# Binder design against a STAS/SEC14 domain protein

A tryptophan on a helix, its broad ring available for packing, marks this site on a STAS/SEC14 domain-containing protein from Bacteroidota. The binder is a three-helix miniprotein of 66 residues. Every structure and binding outcome here is predicted, and none is measured.

Target sequence: MILPEHKIKEIVDWLGTGMLVFYHKETGDVLYHPDPDNPYFEPELWQDQIDEIEKDRDKYLKFESMDSRQSFKVMEHFADSLSDLKFKGMLYDRLSRKKPFQNFKMLVESSDYRQDWFDFRDNASIEWMKEQLEGYE

Starting binder: SPFEPFEESFLDAADFIMEKAGPQKEEVLRNALIHAFQQVSGVEPKDLSEFEEELNKKIEEVLAKR

Predicted starting complex, target first:
Amino acid sequence: MILPEHKIKEIVDWLGTGMLVFYHKETGDVLYHPDPDNPYFEPELWQDQIDEIEKDRDKYLKFESMDSRQSFKVMEHFADSLSDLKFKGMLYDRLSRKKPFQNFKMLVESSDYRQDWFDFRDNASIEWMKEQLEGYE
Amino acid sequence: SPFEPFEESFLDAADFIMEKAGPQKEEVLRNALIHAFQQVSGVEPKDLSEFEEELNKKIEEVLAKR
């Protein structure tokens, strides 16, 4: 299945806010709601959307954010992509410690590589979205 | 502050949310801030209550400026 670029970006943007995202194959509508299993979930705000999706579940494609293993690999691949051997080594050191995501983000987002990381992460999110689409074919 | 490491990422998402979420924007902002905080800190959902006041303050700051 192929979606317009602006739909892919819309879905990726909602995934980036921590939502589960649902795409209606026939209408092109994009619906979203938080994971109902989260302790901060408020059913009164979202139940109508959940009910709408479940009424017609077979026509919706579900998209999810990367899990922790996938996210870790994206960080490793970013570090691999750098020609700056000193900074690459610093990133790998952070990834080998406790709280690797926090330590990686704190280092890279305060560095000259901040924008490079955001571009790399955004592209990885688009690629993950496309992989999920292929899984539905 | 516990939010400083991810604040810029959250603020970028906040602009998107304020444009697209309509009447649900406060709930979407809360979800996004919690999501970003957990990704950076690794704090489990059951332990979020000790950060609830700080989370609410950050949400109010964003809403007041936008």

In the starting model, binder helix 1 lies against that tryptophan, target W14, and nearby T17. Helix 2 crosses target Y40 and W46, and helix 3 reaches target P39 and Y40. Each step is compared with the parent sequence, meaning the best design so far.

## The outer helix and the target's Y40 loop

Problem 1. What does E60D do in binder helix 3?

Solution. E60D is predicted to be neutral and is not kept. Neither acid holds a steady contact with the target, and the loss of a few contacts elsewhere carries no evident cost.

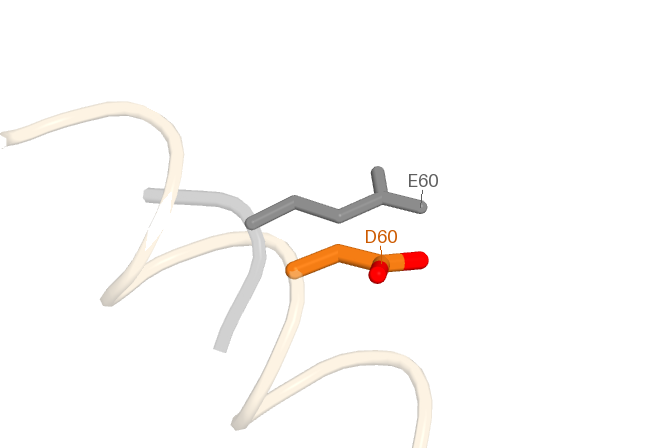
E60D, with the old side chain gray and the new one orange; target residues, blue in close-ups, are too distant to appear. In every panel, a dashed line is a polar contact in that particular model; the discussion ignores those that don't recur across predictions.

Problem 2. How does I34M in helix 2 fare?

Solution. Predicted binding is about the same, so I34 stays. Both side chains rest against target Y40, whose ring seems to accept either a branched or a flexible hydrophobic partner.

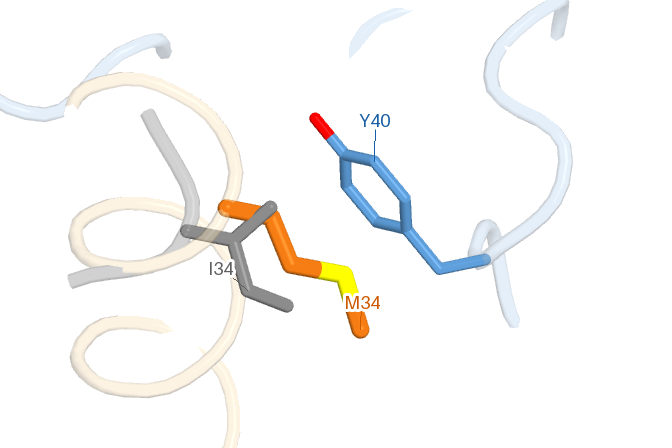
I34M beside target Y40.

Problem 3. What follows from I17L/Q38E?

Solution. The pair is predicted to weaken binding greatly and is dropped. In the parent sequence, I17 sits against target T17 and Q38 grazes target Y40. The variant cannot be placed reliably, so contacts cannot show which substitution is responsible.

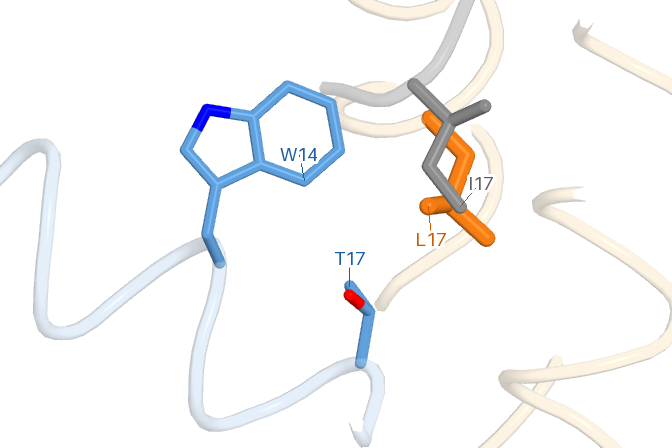
I17L with target W14 and T17.

Problem 4. What is the effect of S9A/Q38L?

Solution. S9A/Q38L is predicted to strengthen binding and becomes the parent sequence. S9 in helix 1 only brushes target E109 and R121, and alanine has no steady partner. Leucine at 38 turns a glancing contact into packing against target Y40. Covering that ring may explain the gain, although neither substitution is tested alone.

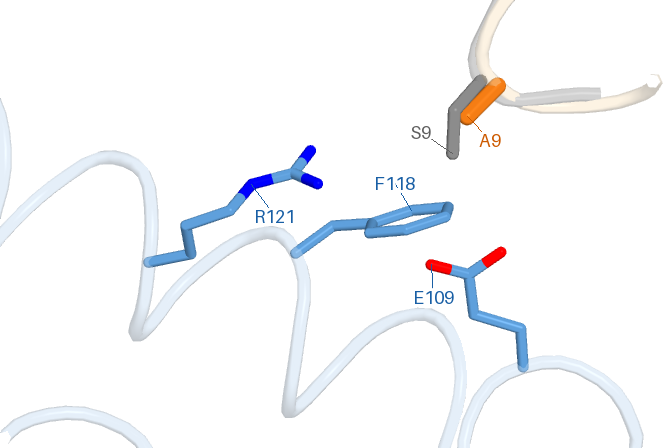
S9A with target E109, F118 and R121.

## Helix 1 and the target's W14

Problem 5. How does the binder respond to A21E?

Solution. A21E is disfavored by the calculation and discarded. Alanine lightly touches target W14 and Y32, while glutamate skims only Y32. A charge probably suits this aromatic patch poorly, even though binder P23 gains a backbone hydrogen bond to target Y32.

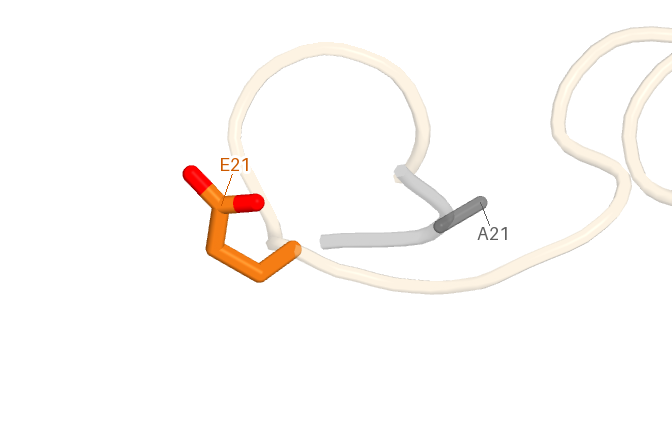
A21E, with the old binder overlaid on the new pose and no target residue in range.

Problem 6. What happens with K20W/V40L?

Solution. The variant is predicted to bind far more weakly and is set aside. In the parent sequence, K20 lies along target W14 and V40 meets target Q102. Both replacements add bulk, but without a dependable pose, crowding is only a guess.

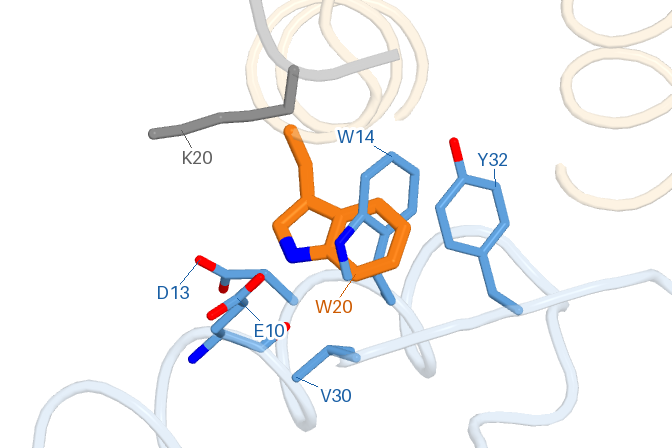
K20W overlaid on the earlier pose, with target E10, D13, W14, V30 and Y32.

Problem 7. What does A21P do?

Solution. Proline is predicted to diminish binding, so alanine remains. The faint contact with target Y32 persists and the one with W14 disappears. Lacking a backbone NH, proline may also disturb the helix.

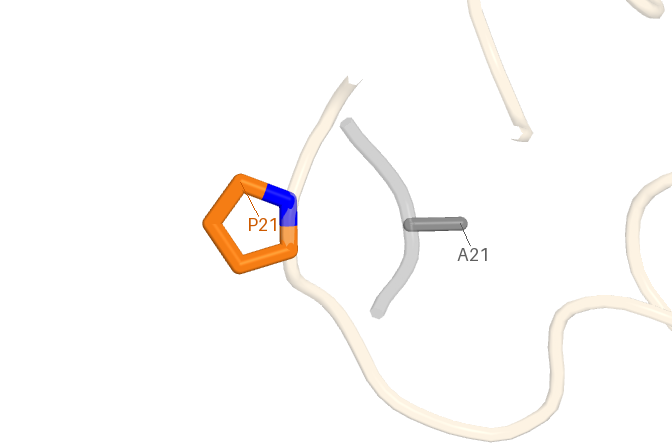
A21P, with the old binder overlaid on the new pose and no target residue in range.

Problem 8. How does I17H/A21L fare?

Solution. This pair is predicted to boost binding greatly and is carried forward. L21 packs against target W14 and Y32, which alanine hardly reaches. H17 keeps isoleucine's contact with target T17, hydrogen-bonds to its side chain and backbone, and also meets target W14 and M19. The binder shifts, bringing its F6 onto target K105 and M106. This step alone cannot divide the credit.

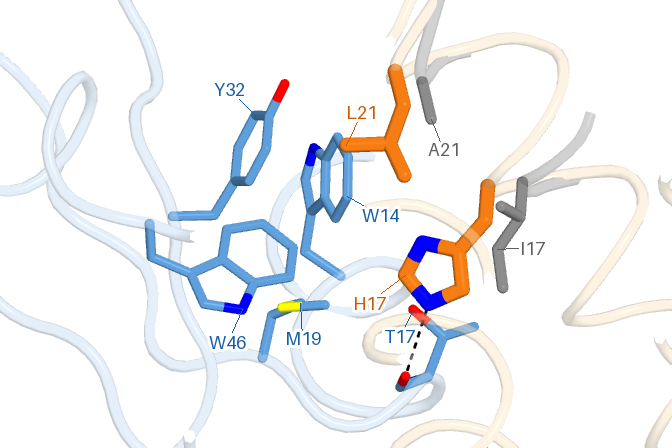
I17H/A21L with target W14, T17, M19, Y32 and W46.

## The middle of the interface, around target T17 and W46

Problem 9. What comes of Q39K in helix 2?

Solution. Q39K is predicted to be strongly deleterious and is rejected. Glutamine nestles against target G16, T17 and G18, while its backbone hydrogen-bonds to target K105. Lysine ends up on target L45 and W46 in a different pose, suggesting that the original niche does not accommodate a long, charged side chain.

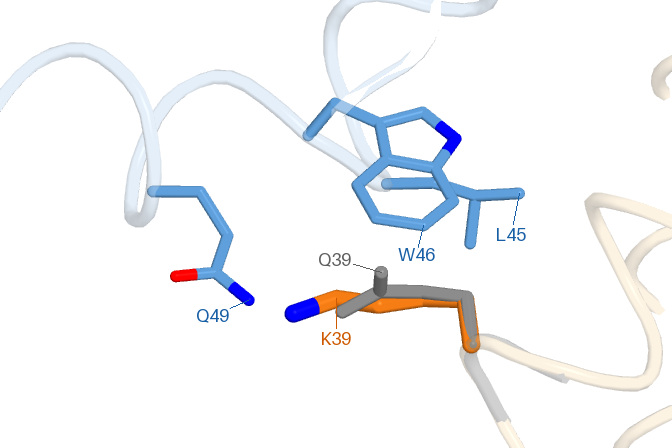
Q39K with target L45, W46 and Q49, the old binder overlaid on the new pose.

Problem 10. What is the effect of I34T?

Solution. The calculation is indifferent, and I34 stays. Threonine still contacts target Y40, and binder N31 gains a hydrogen bond to target E42. Together with I34M, this suggests a tolerant position.

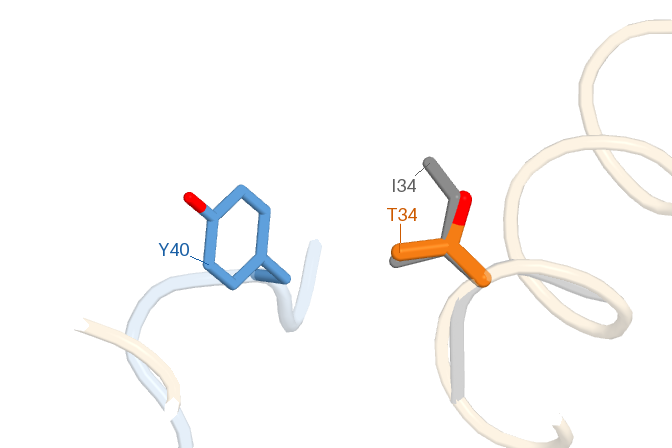
I34T beside target Y40.

Problem 11. What happens with E27A?

Solution. A large weakening of binding is predicted, so E27 is retained. Glutamate lies against target L45, whereas alanine meets both L45 and W46 in a shifted pose. Binder P5 and F6 lose target M106, and F6 also loses target K105. These distant losses may outweigh the new contacts made by binder V28 and N31.

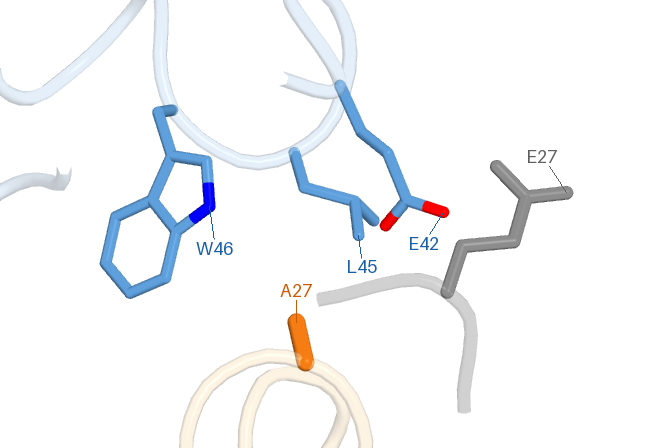
E27A with target E42, L45 and W46, the old binder overlaid on the new pose.

Problem 12. How does N31Q fare?

Solution. N31Q is predicted to weaken binding and is not adopted. Both amides hydrogen-bond to target W46 and the backbone of target Y40, and glutamine packs more widely, reaching target F41 and E42. However, binder H35 loses its own bond to that backbone, so the extra length may unsettle a shared network.

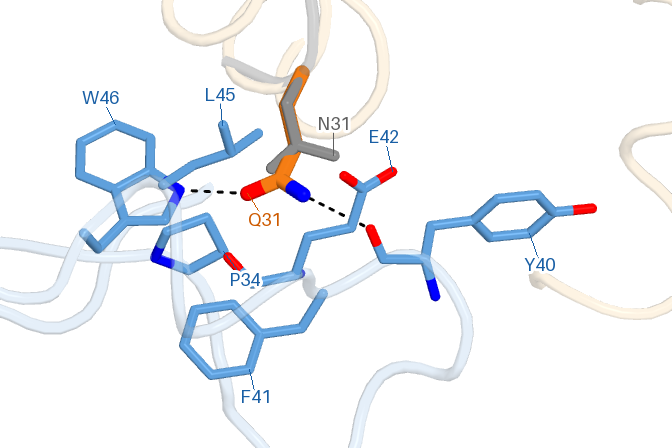
N31Q with target P34, Y40, F41, E42, L45 and W46.

Problem 13. What does the reversion H17I do?

Solution. H17I is predicted to be beneficial and enters the parent sequence. Isoleucine gives up histidine's hydrogen bonds and touches only target T17, but binder A36 gains a backbone-to-backbone bond with that threonine. Isoleucine may be cheaper to bury than a polar ring. Since only A21L now remains from step 8, the leucine accounts for the advance over step 4.

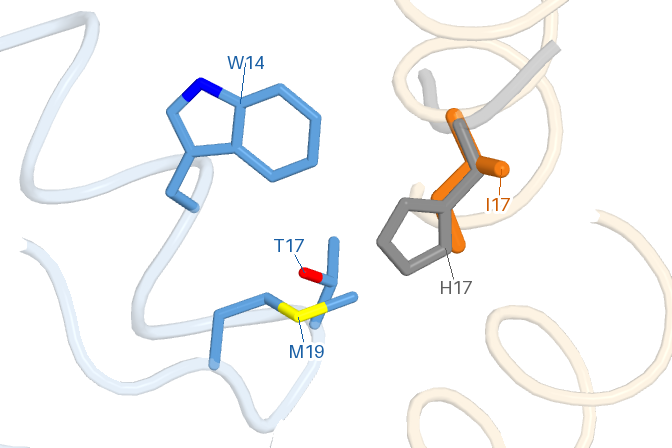
H17I with target W14, T17 and M19.

## The flank around target Q102 and M106

Problem 14. What follows from P5M/A36T?

Solution. The pair is predicted to be neutral and is left out. Methionine rests on target M106 as proline does. T36 keeps alanine's contacts with target T17 and adds a hydrogen bond to its backbone, with no net gain for the pair.

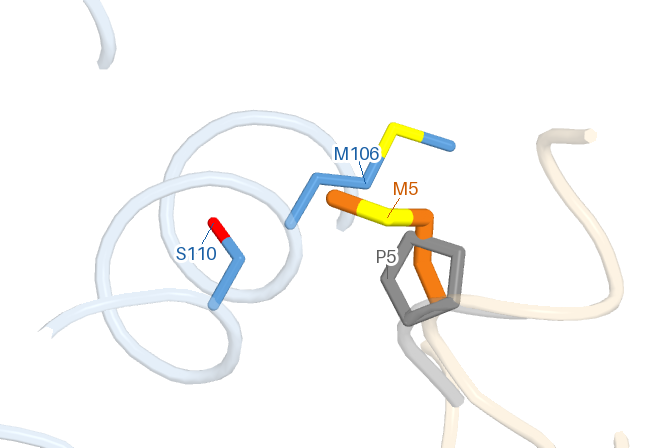
P5M with target M106 and S110.

Problem 15. How does F6M in helix 1 fare?

Solution. Modelled binding hardly changes, and F6 stays. Methionine loses target K105 but still covers target Q102 and M106, so an aromatic ring appears dispensable.

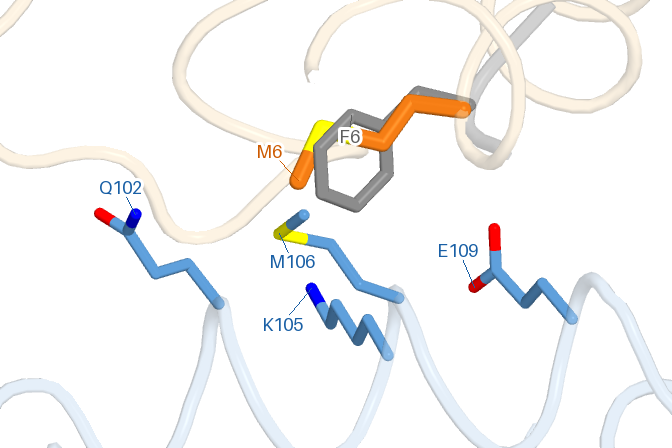
F6M with target Q102, K105, M106 and E109.

Problem 16. What is the effect of F6Y/P45L?

Solution. The calculation disfavors the pair, and neither is kept. Y6 preserves phenylalanine's packing and adds a hydrogen bond to the backbone of target Q102. In helix 3, leucine meets target P39 and Y40 just as proline does. Binder H35 loses target F41, but the contacts do not clearly explain the decline.

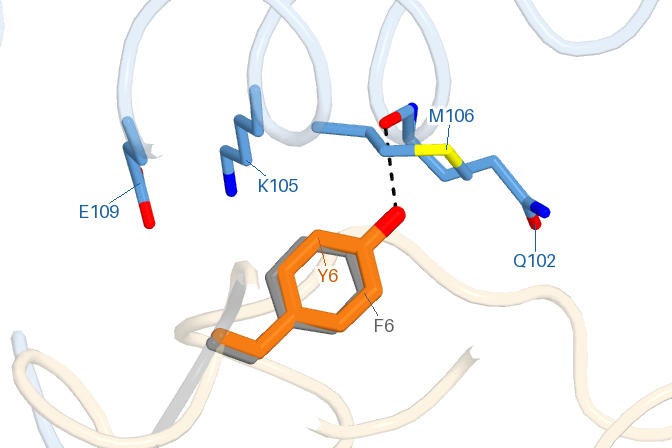
F6Y with target Q102, K105, M106 and E109.

Problem 17. What happens with S41N/P45D?

Solution. This variant is predicted to bind more weakly and is dropped. Binder position 41 only skims the target either way. D45 trades proline's packing on target P39 and Y40 for a salt bridge to target K99, while binder D47 loses its bridge to that lysine. The exchange may sacrifice packing for little return, though P45D is not tested alone.

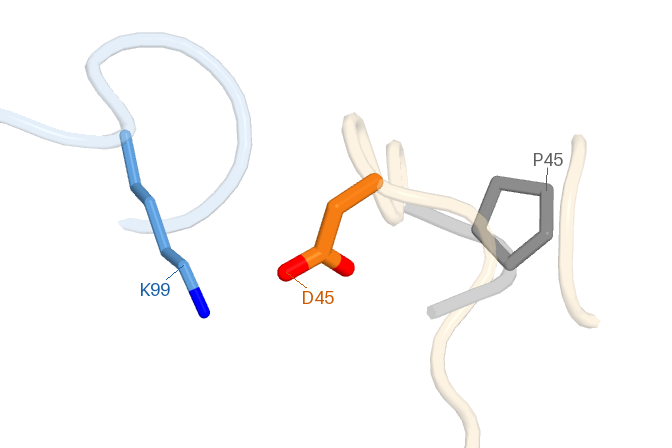
P45D with target K99, the old binder overlaid on the new pose.

Problem 18. What does V40I/V43N do?

Solution. It is predicted to diminish binding, so the parent sequence stands. Binder position 40 keeps its backbone hydrogen bond to target K105, but N43 in the binder's loop scarcely reaches target Q102, where valine packs. That loss is a plausible cause, although V40I may contribute.

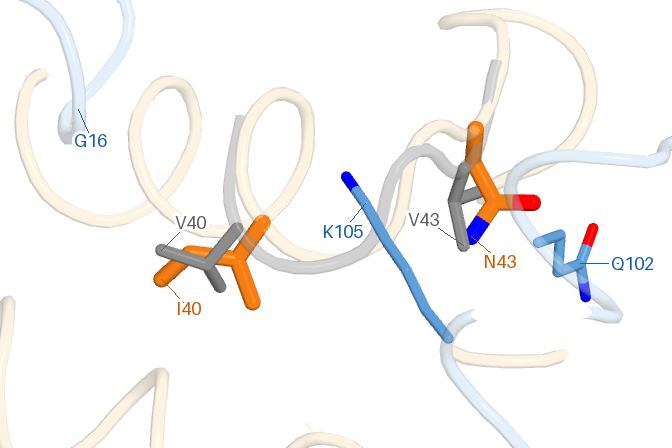
V40I/V43N with target G16, Q102 and K105.

## The whole interface

The best design comes from step 13 and carries S9A/A21L/Q38L. It is predicted to bind far more tightly than the start, with a confidently modelled interface.

Final binder: SPFEPFEEAFLDAADFIMEKLGPQKEEVLRNALIHAFLQVSGVEPKDLSEFEEELNKKIEEVLAKR

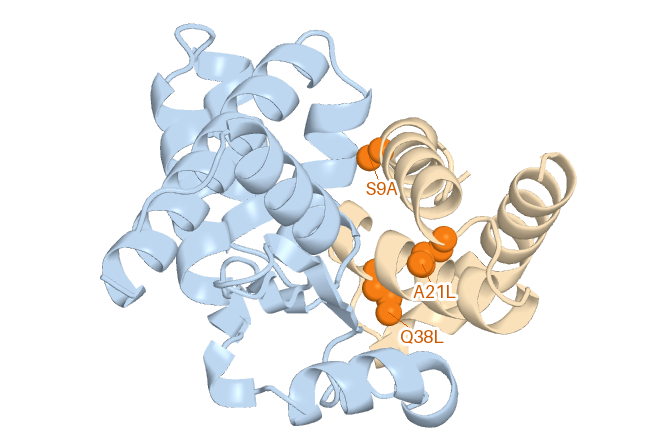
The final complex, with the target pale blue, the binder pale orange and the side chains that differ from the start as orange spheres.

On helix 1, the predictions favor hydrophobic side chains: leucine at 21 against target W14, Y32 and W46, isoleucine at 17 against target T17, and phenylalanine or methionine at 6 against target M106. On helix 2, they favor keeping E27 beside target L45, the short amide N31 with H35 at the target's Y40 loop, and uncharged Q39 against target G16 to G18. Position 34 accepts isoleucine, methionine or threonine. Around this core, binder E8 and K20 form modelled salt bridges with target R114 and E10 respectively, and binder D47 and E50 pair with target K99.

The calculations argue against glutamate or proline at 21, alanine at 27, glutamine at 31 and lysine at 39. They also lean toward keeping binder K20, V40, V43 and P45, though that evidence comes only from paired substitutions. Overall, they favor nonpolar cover for the target's aromatic rings, with the polar contacts of helix 2 left intact.